Target sequence: MSETWTFVCADGELLPSEMKTVWDEVTATPIVVFNFDGHFYALEDRCSHEDYELSPGTFDGATGSIECVLHGARFDVRDGRALCAPAYGPVTKFPVKFQHGGVWTRDDRG

Starting binder sequence: GYRIINVTVPVAGRPRLKRRLRRKLKFIIHQYARRIPPENLLLASFKLGENEINLYEDEISGNLVVQLAIVPGSPEEERVYELIEEVKRVVEAQ

In silico complex, binder last:
């Protein structure tokens, strides 16, 4: 299967405690990428199984959590696991790589 | 008041294209405007300063519609017109 990576940002462009959204054209998937204390993580930009984005929420760069605006659930940006009530399903995690002086991601579910 | 501009997205009878464009248009608009909870039957709603952008499905035609409610003279008015052109380009590329 073809691997098409989506460019996120140049090195140094996305600062610690910042996040940025990108669009995976192959799968039609919105992806949010976080800089958590110098480490980059990518999740589906979707609050659990809802038809609402995760990125409008609050990214806490000190704890590595993102809080969903819709119902206040928090997720670990490193792996998408729910940090509170188990009734919320996890957010899907996507791979990140560093190449050509930049950060890249893709929806690898297919 | 608002100046209302509607961009019709001709996807009636094409459910796979409708789903793909619904998701892509939400993403595109989100690059310009902040997401807010939608009222009633809207699929998505956004604010760009005092201006409002809504995405909904026209129940009669089955098409998607991007509705842009523009406050004339607002600081972000020109940015809304840039978004309109981007939405049109996305629609026309299909």
């Amino acid at each position: 299967m073809s691997e098409t990576w989506t460019f996120v940002c140049a090195d140094g462009e996305l600062l610690p405690s910042e996040m940025k959204t990108v669009w995976d054209e192959v799968t039609a998937t919105p992806i949010v990428v976080f800089n958590f204390d110098g480490h980059f993580y990518a999740l589906e930009d979707r609050c659990s199984h809802e038809d609402y984005e995760l990125s409008p929420g609050t990214f806490d760069g000190a704890t590595g959590s993102i809080e969903c605006v819709l119902h206040g659930a928090r997720f670990d940006v490193r792996d998408g696991r729910a940090l509170c009530a188990p009734a919320y399903g996890p957010v899907t995690k996507f791979p990140v790589k560093f190449q050509h002086g930049g950060v890249w991601t893709r929806d690898d579910r297919g | 008041g608002y100046r209302i501009i509607n961009v019709t997205v001709p996807v009636a009878g094409r459910p796979r294209l409708k789903r793909r464009l619904r998701r892509k248009l939400k993403f595109i608009i989100h690059q310009y405007a902040r997401r807010i909870p939608p009222e009633n039957l809207l699929l998505a709603s956004f604010k760009l300063g005092e201006n409002e952008i809504n995405l909904y499905e026209d129940e009669i035609s089955g098409n998607l519609v991007v509705q842009l409610a523009i406050v004339p003279g607002s600081p972000e008015e020109e940015r809304v017109y840039e978004l309109i052109e981007e939405v049109k380009r996305v629609v026309e590329a299909q």

The target was the probable ferredoxin subunit of 3-phenylpropionate dioxygenase, and the binder was a 94-residue minibinder. One part of the target site was a largely nonpolar strand surface made of Thr21, Val22, Trp23, Ala28 and Pro30, with the acidic Glu25 in an adjoining loop. The other was a loop region carrying the acidic Asp51 and Glu53 among Tyr52, Ser55 and Pro56. The binder met the site with its first helix (including positions 19 to 31) and the loop after it.

All structures and binding outcomes here were computer predictions, not measurements. Each candidate was made from the working design, the best one up to that point, and compared with it.

The first candidate was A12G+H30R. The binder's Ala12 lay in a loop with no steady target contact, while His30 rested against the target's Pro56. After these edits, the binder was predicted to bind tighter. Gly12 still made no steady contact, but Arg30 hydrogen-bonded to the target's Ser55. The longer side chain's reach into this acidic region may have helped, though it was not tested apart from A12G. Both edits entered the working design.

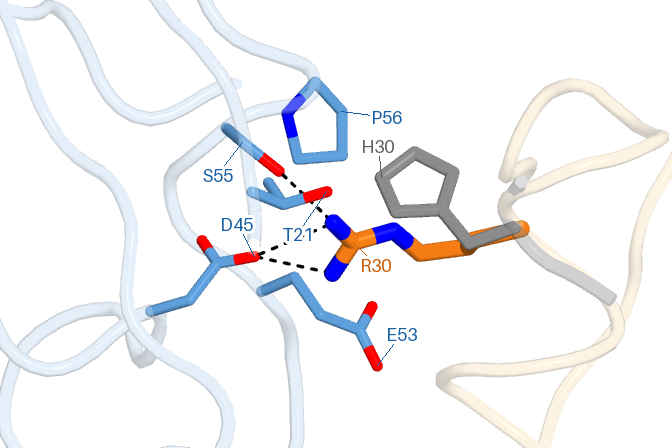
H30R with target Thr21, Asp45, Glu53, Ser55 and Pro56; in close-ups the old side chain is gray, the new one orange and the target's residues blue. These views use one predicted model apiece and draw its polar contacts as dashes; some don't hold up in repeat predictions, and the text doesn't count them.

F27M+R30N changed the binder's Phe27, which packed against the target's Thr21, Val22 and Trp23, and Arg30, the partner of target Ser55. With these edits in place, the modelled binder fell far short of the working design. No reliable pose emerged. Methionine lacks a flat ring and asparagine is short and neutral, so either could have loosened the fit.

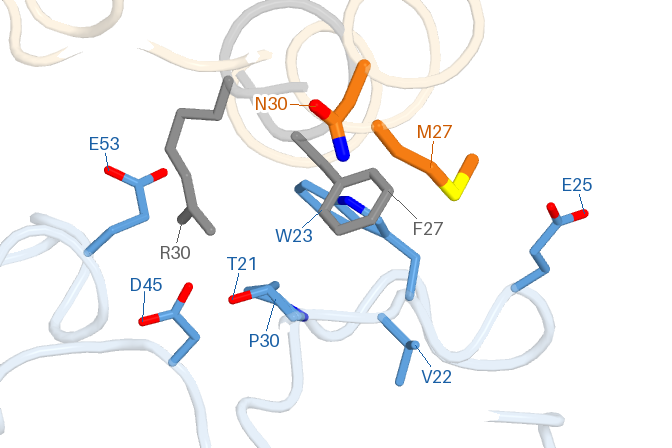
F27M+R30N with target Thr21, Val22, Trp23, Glu25, Pro30, Asp45 and Glu53.

In K26L+F27Y, the binder's Lys26 had formed salt bridges with the target's Asp51 and Glu53, and Phe27 had covered the strand surface. Predicted affinity was much lower, and the binder could not be placed with confidence. Leucine cannot pair with carboxylates, and tyrosine's hydroxyl may have been hard to accommodate on a mostly nonpolar patch.

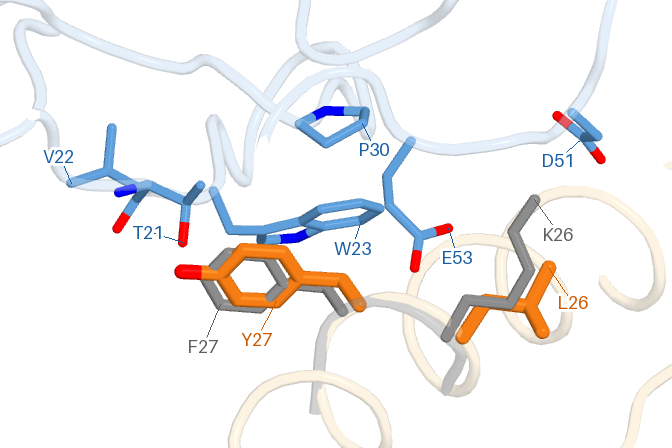
K26L+F27Y with target Thr21, Val22, Trp23, Pro30, Asp51 and Glu53.

F27K+P37Y replaced the same binder phenylalanine along with Pro37, a loop residue that only grazed the target's Tyr52. This candidate was expected to bind far less strongly than the working design, and it had no dependable pose. Putting a charge against the target's Val22 and Trp23 was a plausible cause, although losing the proline could also have reshaped the loop.

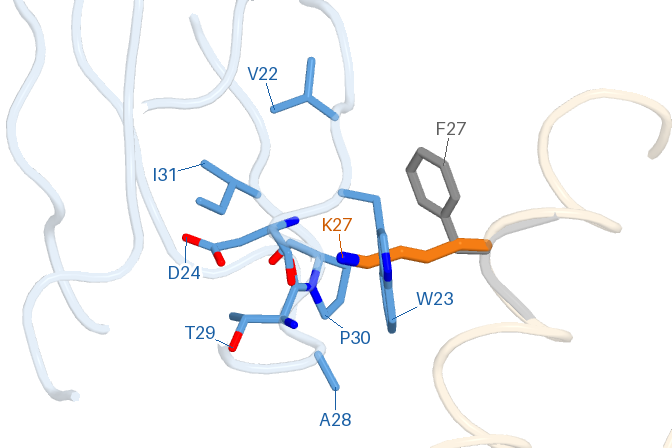
F27K, laid onto the earlier design's pose, with target Val22, Trp23, Asp24, Ala28, Thr29, Pro30 and Ile31.

R20P+F27M again altered the binder's contact with target Trp23 and also replaced Arg20, which had a salt bridge and a backbone hydrogen bond to the target's Glu25 and packed against Ala28. In terms of predicted binding, this was a large step backward. The position of the binder became uncertain. Besides the loss of the ring, proline removed a positive charge and probably disturbed the helix.

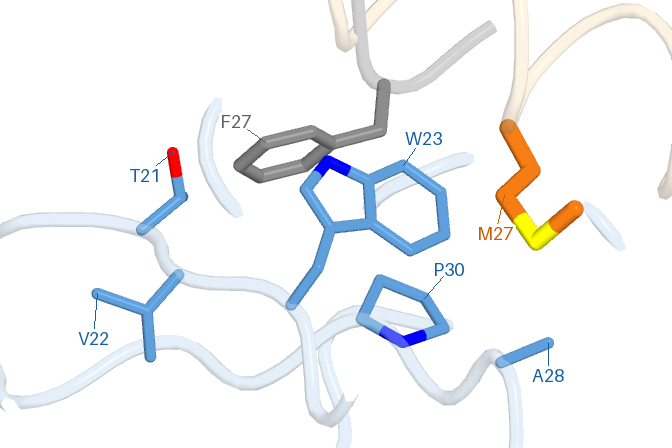
F27M with target Thr21, Val22, Trp23, Ala28 and Pro30.

F27Y+R30E edited the binder residues facing the target's strand surface and Ser55, respectively. Under these edits, computed binding was much worse, with no convincing pose. The ring was kept but made more polar, while glutamate reversed a charge near the target's Glu53 and may have been repelled.

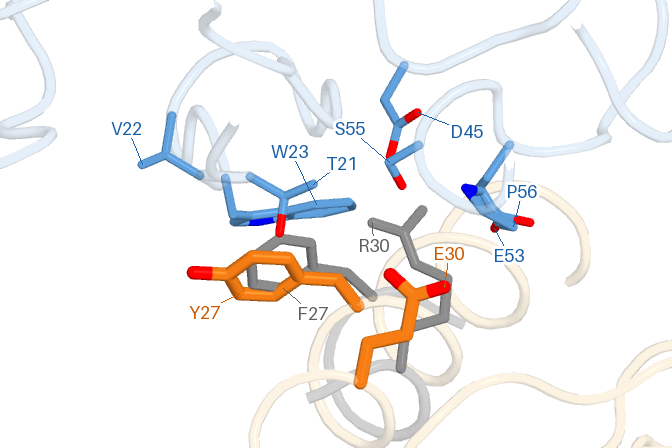
F27Y+R30E with target Thr21, Val22, Trp23, Asp45, Glu53, Ser55 and Pro56.

R20H+F27L changed the binder's arginine at target Glu25 and its phenylalanine at target Trp23. After the pair of edits, the binder was predicted to bind far more loosely. It had no well-defined placement. Histidine is shorter than arginine and mostly neutral, and leucine, though nonpolar, may not have covered the strands as a ring did.

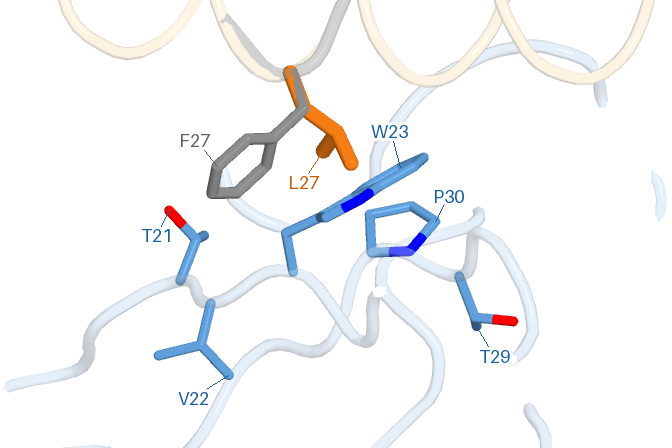
F27L, laid onto the earlier design's pose, with target Thr21, Val22, Trp23, Thr29 and Pro30.

K26R+R35V involved two basic binder residues. Lys26 paired with the target's Asp51 and Glu53. Arg35, in the loop, packed against target Tyr52, Glu53 and Pro56, with a salt bridge to Glu53 and a hydrogen bond to the Asp51 backbone. With both edits, the modelled binder underperformed the working design. Arg26 kept the Glu53 bridge and hydrogen-bonded to the Asp51 backbone instead of pairing with its side chain, while Val35 touched only Pro56. The short, neutral valine gave up most of what arginine had supplied, making it the likelier cause.

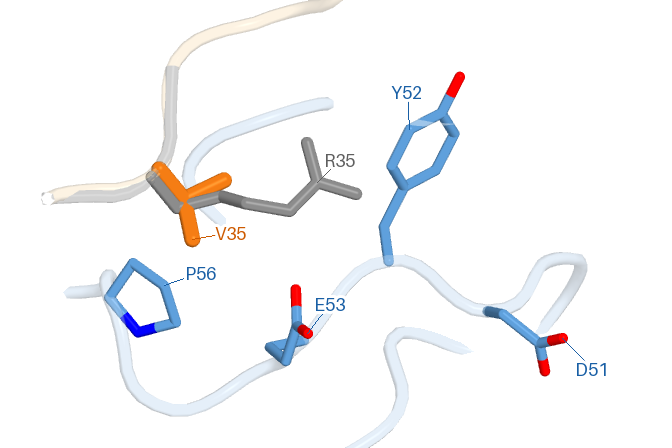
R35V with target Asp51, Tyr52, Glu53 and Pro56.

F27M+R30L replaced the binder's ring on the target strands and its hydrogen bond donor to target Ser55. Affinity was computed to be far below that of the working design, and no trustworthy pose was found. Both new side chains were nonpolar, but neither could supply the flat surface or the polar contact that had been removed, which may explain the loss.

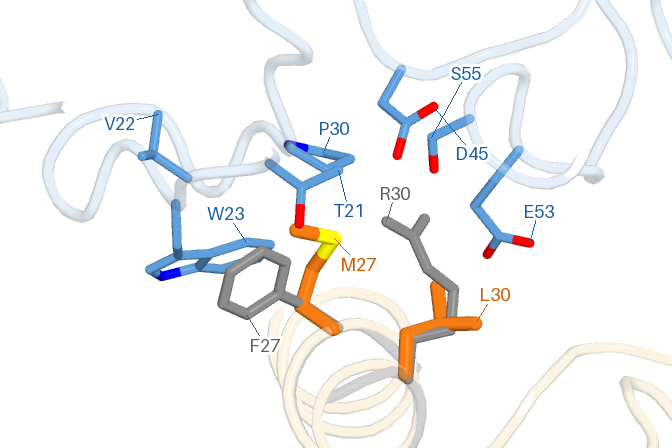
F27M+R30L, laid onto the earlier design's pose, with target Thr21, Val22, Trp23, Pro30, Asp45, Glu53 and Ser55.

In Q31V+L43F, the binder's Gln31 had only brushed the target's Thr21 in the working design, and Leu43 had no steady target contact. The candidate was expected to bind less strongly. Neither new residue touched the target consistently, so the contacts explained little. Valine's poor fit in helices was one possible factor.

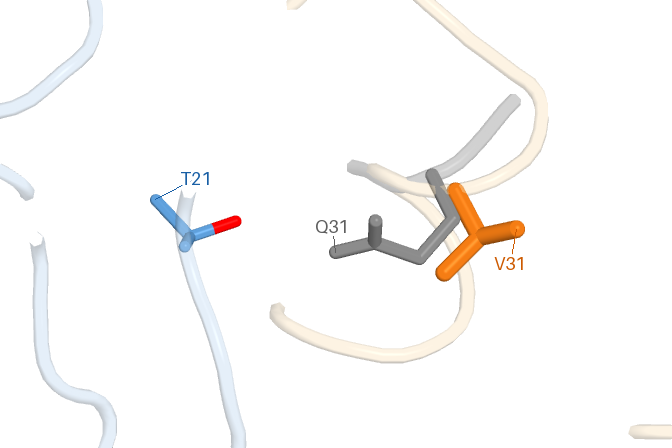
Q31V with target Thr21.

R23M+I36V changed the binder's Arg23, which packed against the target's Trp23 and hydrogen-bonded to the Ala28 backbone but also lay near the like-charged target Arg109. Binder Ile36 made slight contact with target Tyr52. For predicted binding, the pair was an improvement. Met23 lost the hydrogen bond but packed against both Trp23 and Pro30, and Val36 remained marginal. Relief of repulsion and better nonpolar packing probably contributed, although R23M was not tested alone. Both edits were carried forward.

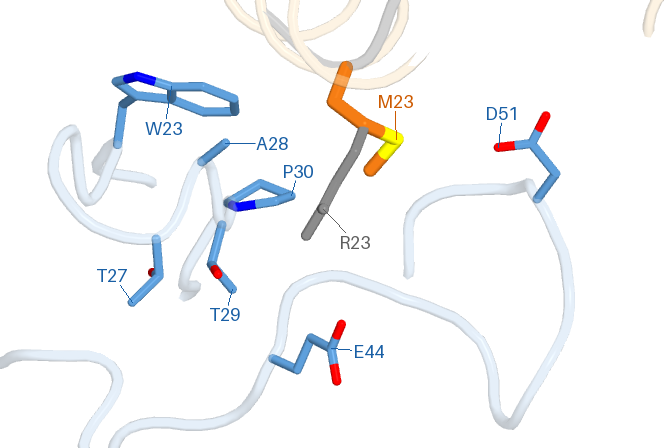
R23M with target Trp23, Thr27, Ala28, Thr29, Pro30, Glu44 and Asp51.

K26P+F27H replaced the binder's Lys26, now bridging only to target Asp51, and Phe27 on the strand surface. Under these edits, modelled binding was far worse, and the pose could not be established. A mid-helix proline was likely disruptive as well as uncharged, and histidine offered a smaller, more polar ring.

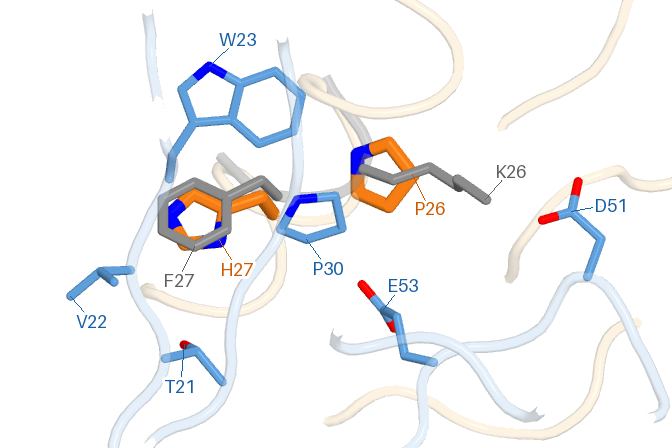
K26P+F27H with target Thr21, Val22, Trp23, Pro30, Asp51 and Glu53.

R20F+P37M altered the binder's Arg20, which at this stage hydrogen-bonded to the target's Glu25 backbone and packed against Ala28, and Pro37 at the edge of target Tyr52. After these edits, the binder was predicted to bind much more loosely. Phe20 kept the Ala28 contact without the hydrogen bond, and Met37 packed against Tyr52, but binder Met23 lost touch with target Pro30. Added packing apparently could not make up for a basic hydrogen bond donor near Glu25, though the loop proline may also have mattered.

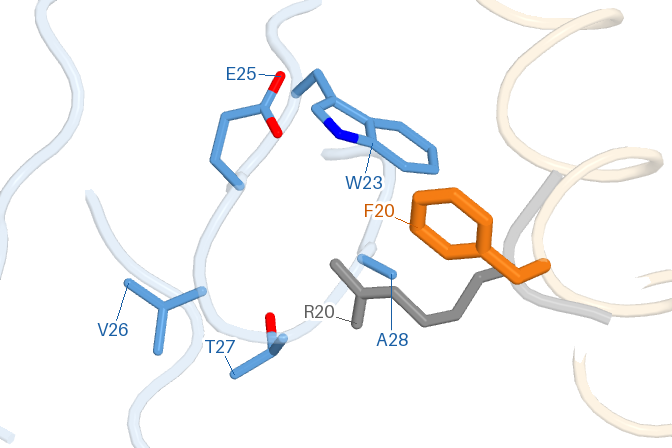
R20F with target Trp23, Glu25, Val26, Thr27 and Ala28.

R22W+K26R changed two binder residues that each formed a salt bridge with the target's Asp51. With the pair in place, the modelled binder outbound the working design. Trp22 hydrogen-bonded to Asp51, and Arg26 bridged to both Asp51 and Glu53. Binder Arg19 also gained a salt bridge with Asp51, despite approaching the target's Arg46. The acidic loop thus kept two charged partners and gained a neutral one, which may have suited it better. K26R had earlier appeared in a weaker prediction alongside R35V, so it could not take the credit alone. Both edits joined the working design.

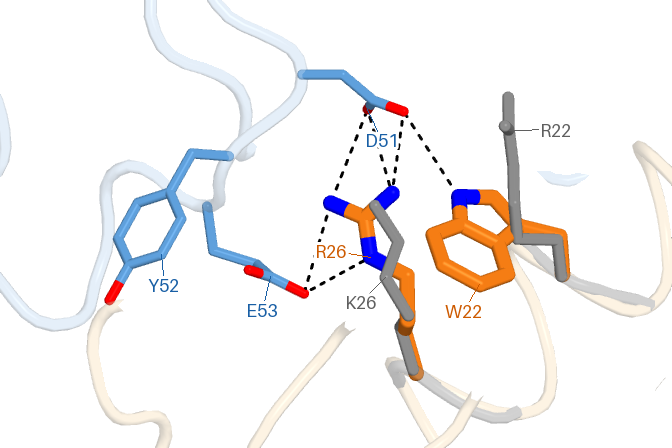
R22W+K26R with target Asp51, Tyr52 and Glu53.

K24R+R35K swapped basic residues in the binder. Lys24 packed against the target's Trp23 and paired with Glu25, while Arg35 lay across target Tyr52, Glu53 and Pro56 and paired with Glu53. Predicted affinity was far lower. Arg24 kept the same contacts, but Lys35 merely grazed Tyr52. Binder Arg19 and Trp22 made further contacts with Asp51, yet Arg26 lost its bridge there, Arg20 lost its hydrogen bond to Glu25, and Met23 left Pro30. Lysine, like valine before it, did not reproduce the contacts at position 35, suggesting that arginine's length and flat guanidinium group mattered beyond charge. K24R may have shared the blame.

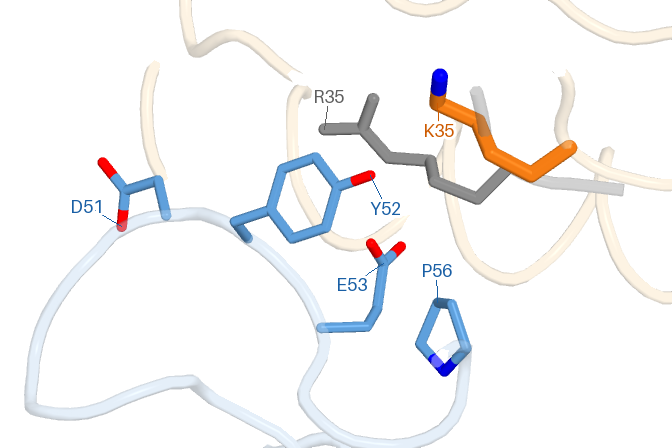
R35K with target Asp51, Tyr52, Glu53 and Pro56.

R19V+K24R replaced the binder's Arg19, which paired with target Asp51 while lying near Arg46, and Lys24 beside target Trp23 and Glu25. This candidate was expected to bind far less strongly than the working design. Val19 had no steady contact, and Arg24 again preserved the lysine's interactions. In the binder loop, Arg35 lost its packing on target Pro56, and Pro38 its packing on Tyr52. The missing salt bridge may have outweighed any relief of repulsion. However, both candidates with K24R fared badly, and its own contacts gave no reason why.

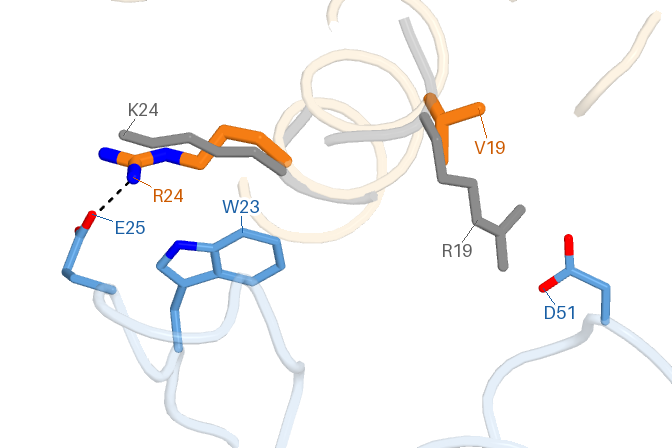
R19V+K24R with target Trp23, Glu25 and Asp51.

The best design overall came from the R22W+K26R candidate and carried A12G+R22W+R23M+K26R+H30R+I36V. It had a confidently modelled interface and was predicted to bind far better than the starting binder.

Final binder sequence: GYRIINVTVPVGGRPRLKRRLWMKLRFIIRQYARRVPPENLLLASFKLGENEINLYEDEISGNLVVQLAIVPGSPEEERVYELIEEVKRVVEAQ

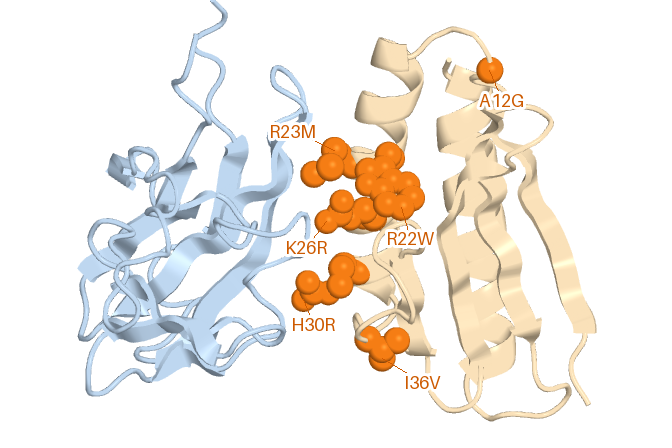
The whole final complex, with the target pale blue, the binder pale orange and side chains that differ from the start as orange spheres.

The predictions favored a nonpolar core on the target's strands, flanked by basic side chains reaching its acidic loops. The core was binder Phe27 on target Thr21, Val22 and Trp23, supported by Met23 on Trp23 and Pro30. Every candidate that replaced Phe27, whether with Met, Tyr, Lys, Leu or His, lost its pose, although each also carried a second edit.

On one flank, the favored arrangement was binder Arg20 and Lys24 at target Glu25. On the other, it was binder Arg19, Arg26 and the hydrogen-bonding Trp22 around target Asp51, with Arg26 also reaching Glu53, Arg30 at Ser55 and Pro56, and Arg35 across Tyr52, Glu53 and Pro56. Binder Pro38 and Leu41 added packing on target Tyr52 and Glu50.

The predictions argued against prolines within the interface helix and against giving up arginine at binder positions 19, 20, 30 or 35. Positive charge was not favored everywhere, since position 23 lay near the target's Arg109. Nor did lysine and arginine appear interchangeable, as even the conservative K24R and R35K occurred only in candidates predicted to bind much more weakly.